# Tuning a helical minibinder against a methionine sulfoxide reductase

The target was a peptide-methionine (R)-S-oxide reductase from Opitutae, or possibly one domain of it: MEEKPSAPEEVSAPEKLEESDWKERLTPEQYRILRQAGTERPNGDVYHQFKDQGAGKYFCAGCGTMLFSSEHKFDSRCGWPSFWDPAAIDSIETRTDMSLGMKRVEVVCANCKGHLGHLFEGEGFDTPTDQRFCINGTVLTFVPDEK

The starting design was a 77-residue minibinder: QSEEEREKKEIKKEEIRRYRREVKRLVKEGELSPKGAPRFLSEMAETLAYAKDLDADEMEEFLEERLEEILEEKKKQ

Modelled complex:
């Protein structure tokens, strides 16, 4: 297979796209998560694929911004992709999320503002930050590092 | 508010109570340290986040299966 899996095309002005544009660009499940703040099924195929992926980078499936690196990946055993830090501090944004009647910290892509998941802190994981970016793998595109 | 939306609210309330009872029981029985309790709470929150988009019958079935799965996983630790 000579055509490499590649990062999604970057979107330079995502605020100019209408929701119908996003529906064309995204799969229905990607749209449900990224644009409607859905959450993927825990322990599903996406999570198992995530665990089998090696060294590489993770990009926003909506807008192509690099968000996470495999070097921050860890196995939380919670059923969703987990990272202990973003690839760069300004690639994501956090917001207070009071949906479900609970305070959570939502994580969104800084470029397209698409929903990625939630951030949890102080859970006692043996990682440098004890942060867990609990991310929907459906809205990540994995690009392996080149050899 | 539809009748299904009210039903889902009650299922969610009941499952949150059930989940909390099981976490408390595991701590009392010595099978879960107090240090591990935050992970259960986070896992419950994200489980509910997925379940909220299911219809009521699917939500109830899924939450029951998920709680069993979580409890079984913690017994291995």
């Amino acid at each position: 297979m000579e055509e490499k899996p590649s990062a999604p095309e970057e979107v330079s002005a995502p605020e100019k796209l209408e929701e119908s544009d996003w529906k064309e660009r995204l799969t229905p499940e990607q749209y449900r998560i990224l644009r409607q703040a859905g959450t993927e099924r825990p322990n599903g195929d996406v999570y198992h694929q995530f665990k089998d992926q090696g060294a590489g980078k993770y990009f926003c499936a909506g807008c192509g911004t690099m968000l996470f690196s495999s070097e921050h990946k860890f196995d939380s055993r919670c059923g969703w992709p987990s990272f202990w830090d973003p690839a760069a501090i300004d690639s994501i944004e956090t917001r207070t999320d009071m949906s479900l009647g609970m305070k959570r910290v939502e994580v969104v892509c800084a470029n397209c503002k698409g929903h990625l998941g939630h951030l949890f802190e102080g859970e006692g994981f043996d990682t440098p930050t004890d942060q867990r970016f609990c991310i929907n793998g459906t809205v990540l595109t994995f690009v392996p590092d080149e050899k | 508010q539809s009748e299904e939306e009210r039903e889902k609210k009650e299922i969610k309330k009941e499952e949150i109570r059930r989940y909390r009872r099981e976490v408390k029981r595991l701590v009392k029985e010595g099978e879960l340290s107090p240090k591990g309790a935050p992970r259960f709470l986070s896992e419950m929150a994200e489980t509910l986040a997925y379940a909220k988009d299911l219809d009521a019958d699917e939500m109830e079935e899924f939450l029951e299966e998920r709680l069993e799965e979580i409890l079984e996983e913690k017994k291995k630790q």

The site consisted mostly of loops, along with strand residues such as Arg104, His118 and Phe120. The binder laid its second helix across this surface, reaching from the target's Glu123–Phe125 loop to its Thr39–Pro42 loop. The third helix added contacts with the target's Pro42, Arg77 and Cys78.

All structures and outcomes here were computed, and none was confirmed by experiment. Each mutant was built on the running best and compared with it, beginning with the starting design.

## 1. R39W, A49I and R66F

On the binder's second helix, Arg39 hydrogen-bonded to the backbone of target Glu123 and Gly124, while Ala49 grazed target Thr39, Leu100 and Arg104. On the third, Arg66 lay against target Pro42 and hydrogen-bonded to the backbone of Cys78.

With all three replaced, the mutant was predicted to bind much worse. It had no reliable placement on the target. Losing two arginines that gripped the target's backbone may have hurt, but the mutations could not be judged separately.

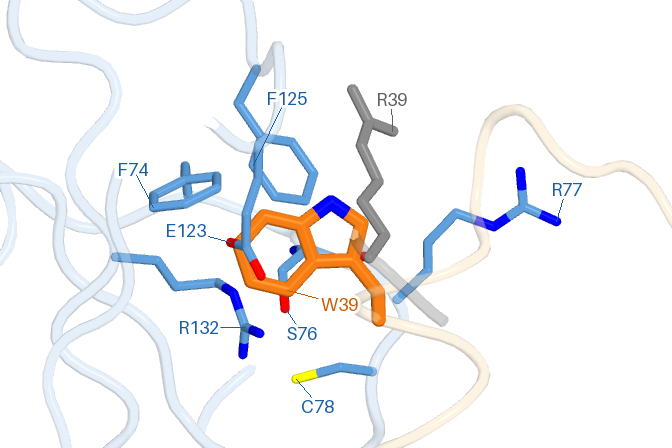
R39W overlaid on the earlier pose, with the old side chain gray, the new one orange, and target residues including Cys78, Glu123 and Phe125 blue. Dashes in these pictures mark polar contacts in a single prediction; the text goes by what most predictions agree on, which may be fewer bonds.

## 2. E43M, E46W and F62Q

Binder Glu46, midway along the second helix, sat against target Trp80, His118 and Phe120, forming a salt bridge with Arg104 and a hydrogen bond with His118. Binder Glu43 brushed target Arg77 and Cys78, and Phe62, on the third helix, rested on target Pro42.

This mutant was far less likely to bind, by the model, and its position was uncertain. Tryptophan cannot preserve a glutamate's salt bridge, which offered one possible cause among the three changes.

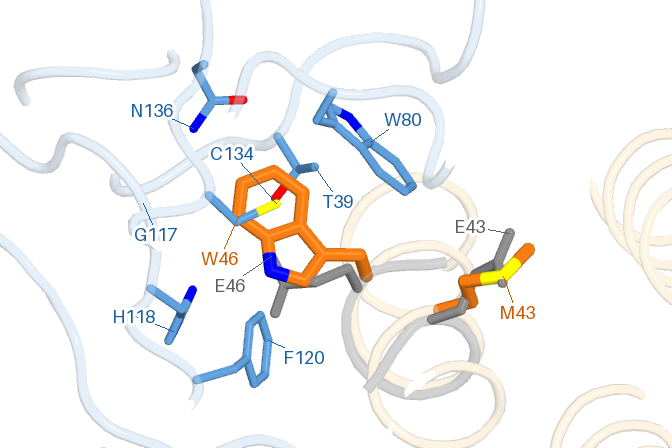
E46W and E43M, with target residues including Trp80, His118 and Phe120.

## 3. T47K and A49V

Both second-helix positions made only light contact, Thr47 with target Trp80 and Ala49 with target Thr39, Leu100 and Arg104.

The pair underperformed badly in silico, leaving no dependable complex to inspect. A branched valine may have crowded the interface, or lysine may have been unwelcome on an arginine-rich surface.

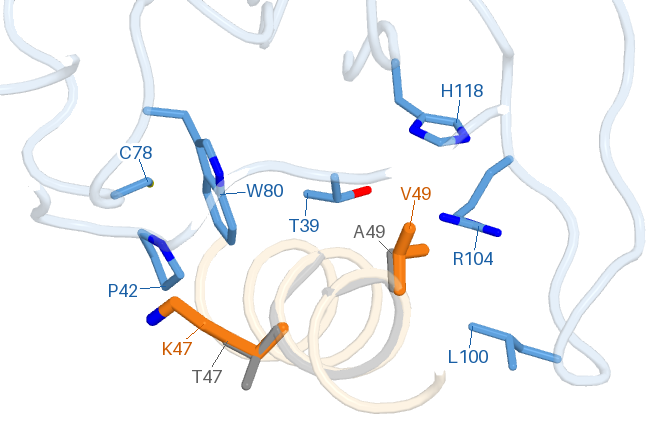
A49V and T47K, with target residues including Thr39, Trp80, Leu100 and Arg104.

## 4. E46Y

Here tyrosine replaced binder Glu46, the polar partner of target Arg104 and His118, with no other change.

The mutation was expected to reduce affinity. Tyrosine kept the contacts with target Trp80, His118 and Phe120, reached Thr39 and Cys134, and hydrogen-bonded to Asn136 and the Cys134 backbone. However, the salt bridge and the hydrogen bond to His118 were gone. A well-placed negative charge seemed to be worth more here than a wider footprint.

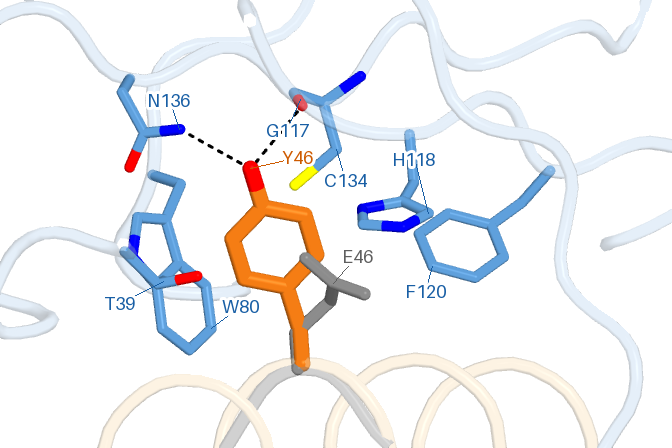
E46Y, with target residues including Trp80, His118, Cys134 and Asn136.

## 5. E46R and F62M

This mutant reversed the charge of binder Glu46, opposite target Arg104, and put a flexible methionine where binder Phe62 met target Pro42.

It was predicted to bind worse. Met62 still touched the proline, and Arg46 lay against target Trp80, Phe120 and Cys134, hydrogen-bonding to the cysteine's backbone. As with tyrosine, the lost bonds to target Arg104 and His118 were a likely cause, although F62M may have contributed.

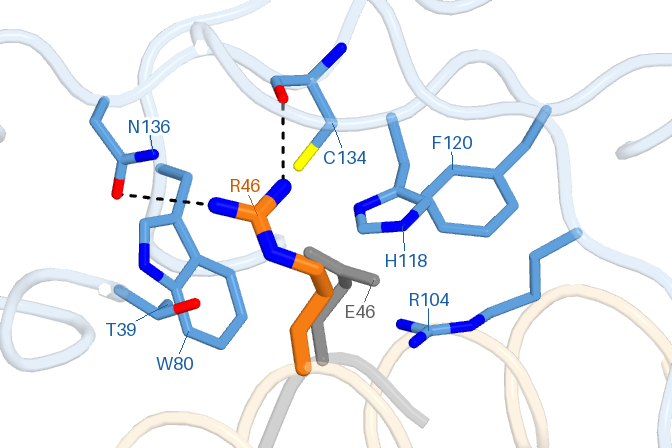
E46R, with target residues including Trp80, Arg104, Phe120 and Cys134.

## 6. A45V, Y50R and E65I

On the second helix, Ala45 touched target Met102, and Tyr50 lay along the target loop from Thr39 to Pro42. Glu65, on the third helix, had no consistent target partner.

Together, the mutations were expected to reduce affinity sharply. No trustworthy arrangement emerged. Trading an aromatic ring for a positive charge near target Arg41 was one plausible problem, and added bulk at position 45 was another.

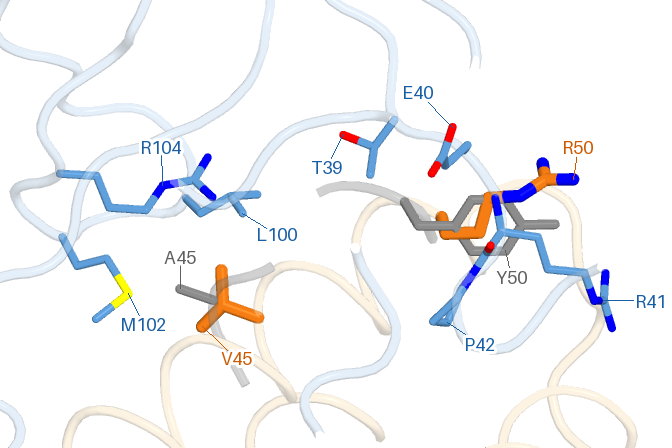
Y50R and A45V, with target residues including Thr39, Arg41, Pro42 and Met102.

## 7. E46Y, E65R and R66Q

Tyrosine again replaced the glutamate paired with target Arg104. The other mutations changed binder Glu65, which lacked a steady contact, and Arg66, which met target Pro42 and Cys78.

The mutant was much less likely to bind, by the model, and could not be placed with confidence. The drop exceeded that of E46Y alone, suggesting a further cost from one or both third-helix changes.

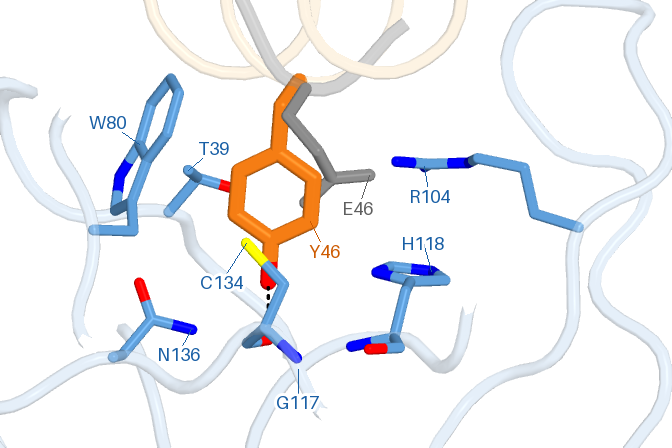
E46Y, with target residues including Trp80, Arg104 and His118.

## 8. E43I

Isoleucine replaced binder Glu43, a second-helix residue that only skimmed target Arg77 and Cys78.

The mutant was predicted to bind better and became the running best. Ile43 settled against target Cys78. A compact hydrophobic side chain probably suited the weakly polar cysteine better than glutamate, which pays a price for shedding water unless it finds a strong polar partner.

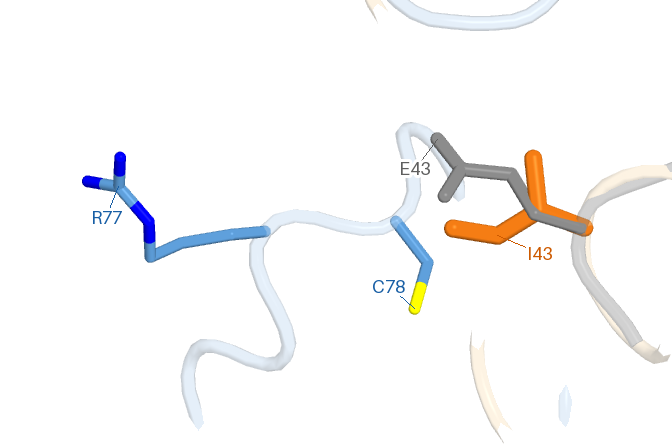
E43I, with target Arg77 and Cys78.

## 9. K35L, R39E and I43Y

Along the second helix, Lys35 grazed target Glu123, Arg39 held the target's Glu123–Phe125 loop, and the new Ile43 touched target Cys78.

This combination heavily underperformed the running best in silico, and the binder sat differently. Its Glu39 now met target Trp80, Arg104, His118 and Phe120, as Glu46 had, while Tyr43 took over the loop contacts of Tyr50. Leu35 met target Cys78, Glu123 and Phe125.

The mutations had copied the glutamate–tyrosine pair seven residues earlier, about two helical turns away. That copy probably drew the helix into a less favorable register.

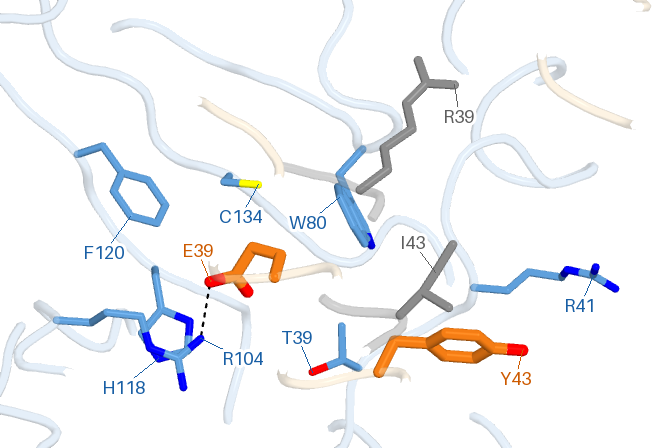
R39E and I43Y, with the old binder overlaid on the new pose near target Thr39, Arg41, Trp80, Arg104 and His118.

## 10. E46W and R66F

Aromatic residues replaced binder Glu46, which bonded to target Arg104 and His118, and binder Arg66, which bonded to the backbone of target Cys78.

The mutant was predicted to bind far worse, with no convincing placement. Neither ring could reproduce the charged group it replaced, so lost polar bonds were a reasonable explanation.

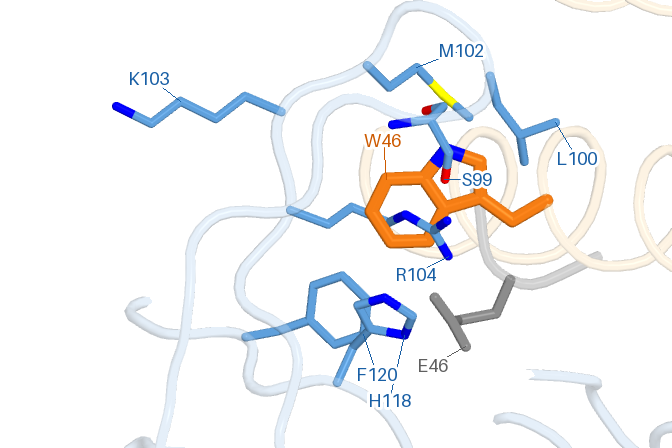
E46W overlaid on the earlier pose, with target residues including Met102, Arg104, His118 and Phe120.

## 11. A49I

This time only binder Ala49 changed, at its light contact with target Thr39, Leu100 and Arg104.

The single mutation was expected to reduce affinity greatly, and the complex could no longer be modelled reliably. A branched, nonpolar side chain apparently fitted poorly beside the target's threonine and arginine. The same problem could have affected mutants 1 and 3.

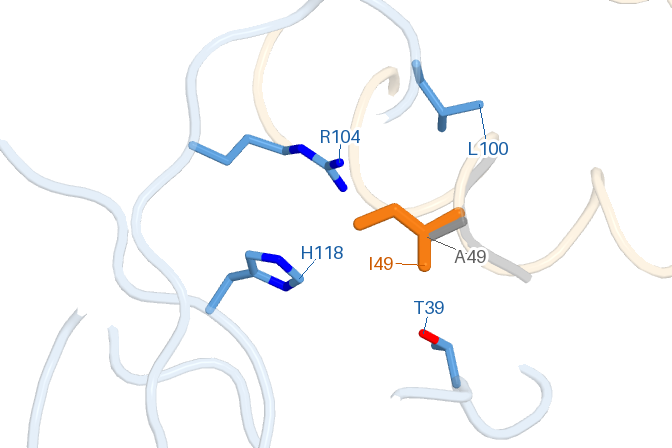
A49I, with target Thr39, Leu100, Arg104 and His118.

## 12. F62K

Lysine replaced binder Phe62, which in the running best leaned on both Arg41 and Pro42 of the target.

The mutant was far less likely to bind, by the model. Lys62 brought a positive charge close to target Arg41. Binder Arg66 also lost its contact with target Pro42, and binder Glu69 its hydrogen bond to target Asn43. Repulsion and the missing ring probably loosened the third helix's hold.

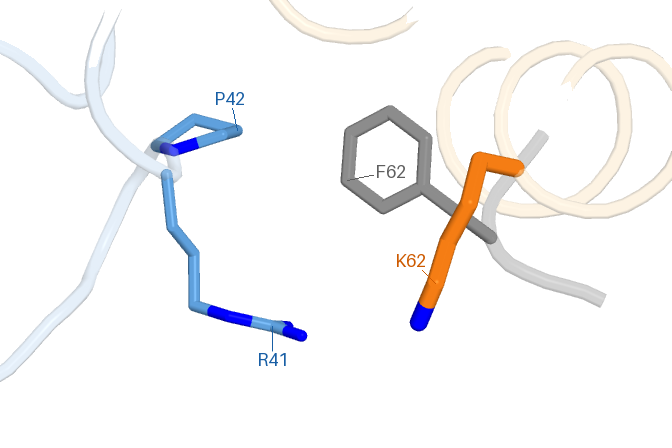
F62K, with target Arg41 and Pro42.

## 13. S42N and L48I

On the second helix, Ser42 touched target Phe120 and hydrogen-bonded to Glu123. Leu48 made glancing contact with target Leu100 and Met102.

The pair outperformed the running best in silico, and both were kept. Asn42 retained serine's partners, Ile48 grazed only target Leu100, and binder Arg39 gained a contact with target Cys78. These small differences did not clearly explain the gain.

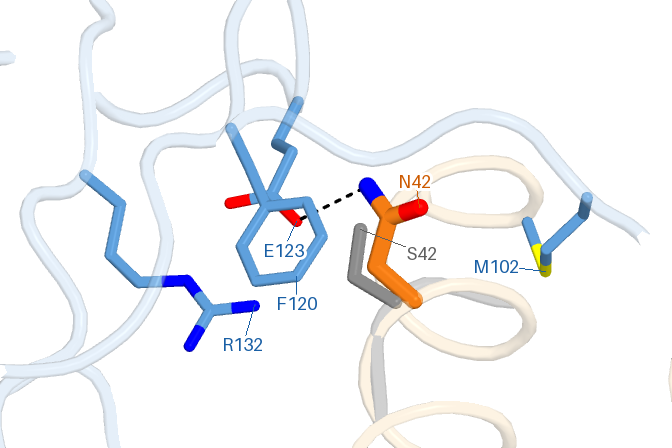
S42N, with target Met102, Phe120, Glu123 and Arg132.

## 14. E7R, K35H and A49D

Neither Glu7, on the binder's first helix, nor Lys35 had a steady target contact at this stage. Ala49 still sat lightly against target Thr39, Leu100 and Arg104.

These mutations were expected to enhance affinity, and all three joined the running best. Asp49 pressed against target Thr39 and formed a salt bridge with Arg104. His35 brushed target Glu123, while Arg7 found no partner. Among other shifts, binder Ala45 traded target Met102 for Arg104, Ile48 closed on target Leu100, and Arg39 left target Cys78.

The salt bridge was the likeliest benefit, though A49D was never tested alone. It would explain why aspartate was accepted at a position where isoleucine was not.

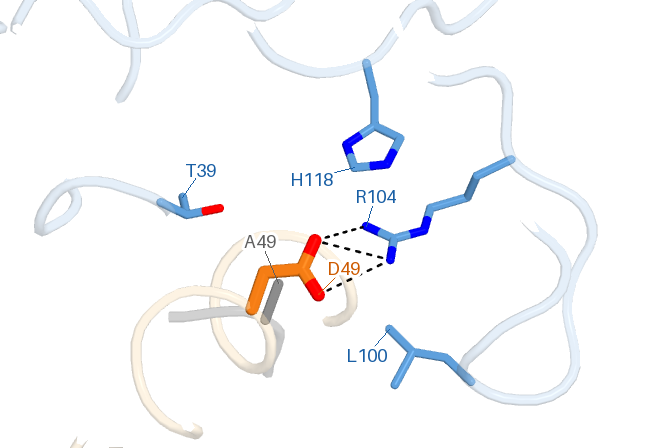
A49D, with target Thr39, Leu100, Arg104 and His118.

## 15. P38I and A45G

Binder Pro38, early in the second helix, lay just within reach of target Glu123, and Ala45 rested against target Arg104.

The mutant was more likely to bind, by the model, and became the running best. Gly45 hydrogen-bonded to target Arg104 through its backbone, Ile38 skimmed target Gly122 and Glu123, and Ile48 eased off target Leu100. Removing a methyl group may have let the arginine approach, while replacing proline may have steadied the helix. Either could account for the gain.

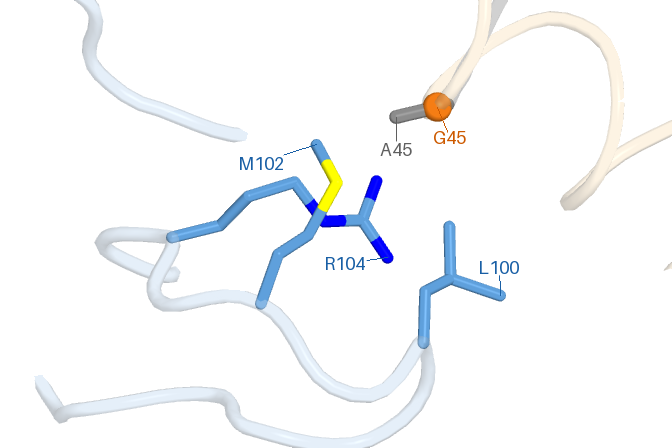
A45G, with target Leu100, Met102 and Arg104.

## 16. R39K and F62L

Binder Arg39 still hydrogen-bonded to the backbone of target Glu123 and Gly124, and Phe62 covered target Arg41 and Pro42. Each was exchanged for a chemically related residue.

The mutant was predicted to bind worse and was not kept. Lys39 touched target Cys78 and Phe125 but made neither hydrogen bond. Leu62 had no lasting contact, and binder Arg66 slipped off target Pro42. Preserving charge and hydrophobicity was apparently not enough, though the cost could not be divided between the two mutations.

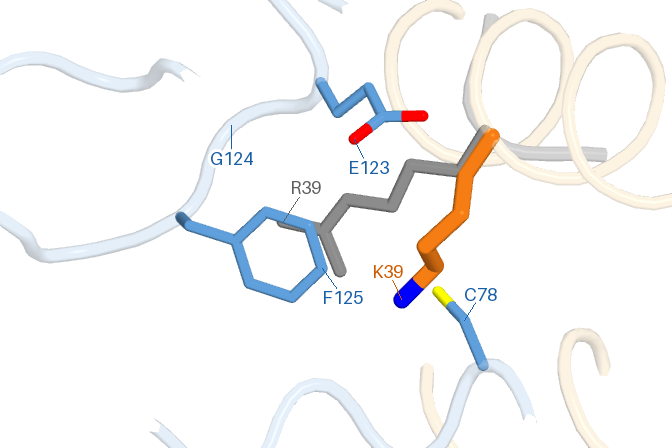
R39K, with target Cys78, Glu123, Gly124 and Phe125.

## What this target wants from a binder

Mutant 15 was the best overall and was predicted to bind far better than the starting design. It carried E7R, K35H, P38I, S42N, E43I, A45G, L48I and A49D.

Its sequence was: QSEEERRKKEIKKEEIRRYRREVKRLVKEGELSPHGAIRFLNIMGETIDYAKDLDADEMEEFLEERLEEILEEKKKQ

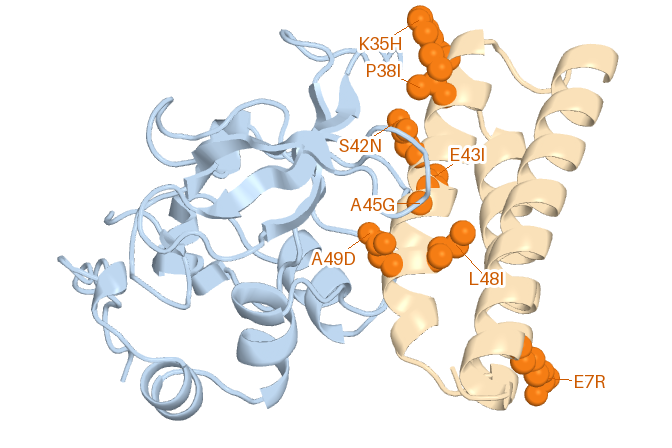
The final complex, with the target pale blue, the binder pale orange, and side chains that differ from the start as orange spheres.

The predictions favored a second helix that presented acids to target Arg104. Glu46 had the most direct support, and Asp49 joined it in the best design, with Gly45 offering its backbone to the same arginine. Nearby, they favored hydrophobic Ile43 against target Cys78.

On either side, the best design kept Arg39 bonded to the backbone of the target's Glu123 loop, a small polar residue at 42 for target Glu123, and aromatic Tyr50 along target Thr39–Pro42. Asp53 paired with target Arg32. The third helix supplied the ring of Phe62 for target Arg41 and Pro42, and Arg66 for the backbone of target Cys78. Several of these preferences rested only on combined mutations or modelled contacts.

The predictions argued against removing the acid at 46, putting a branched hydrophobic residue at 49, or placing a positive charge at 62. More tentatively, they disfavored replacing the arginines at 39 and 66, or repeating the glutamate–tyrosine pair where it could shift the helix along the site.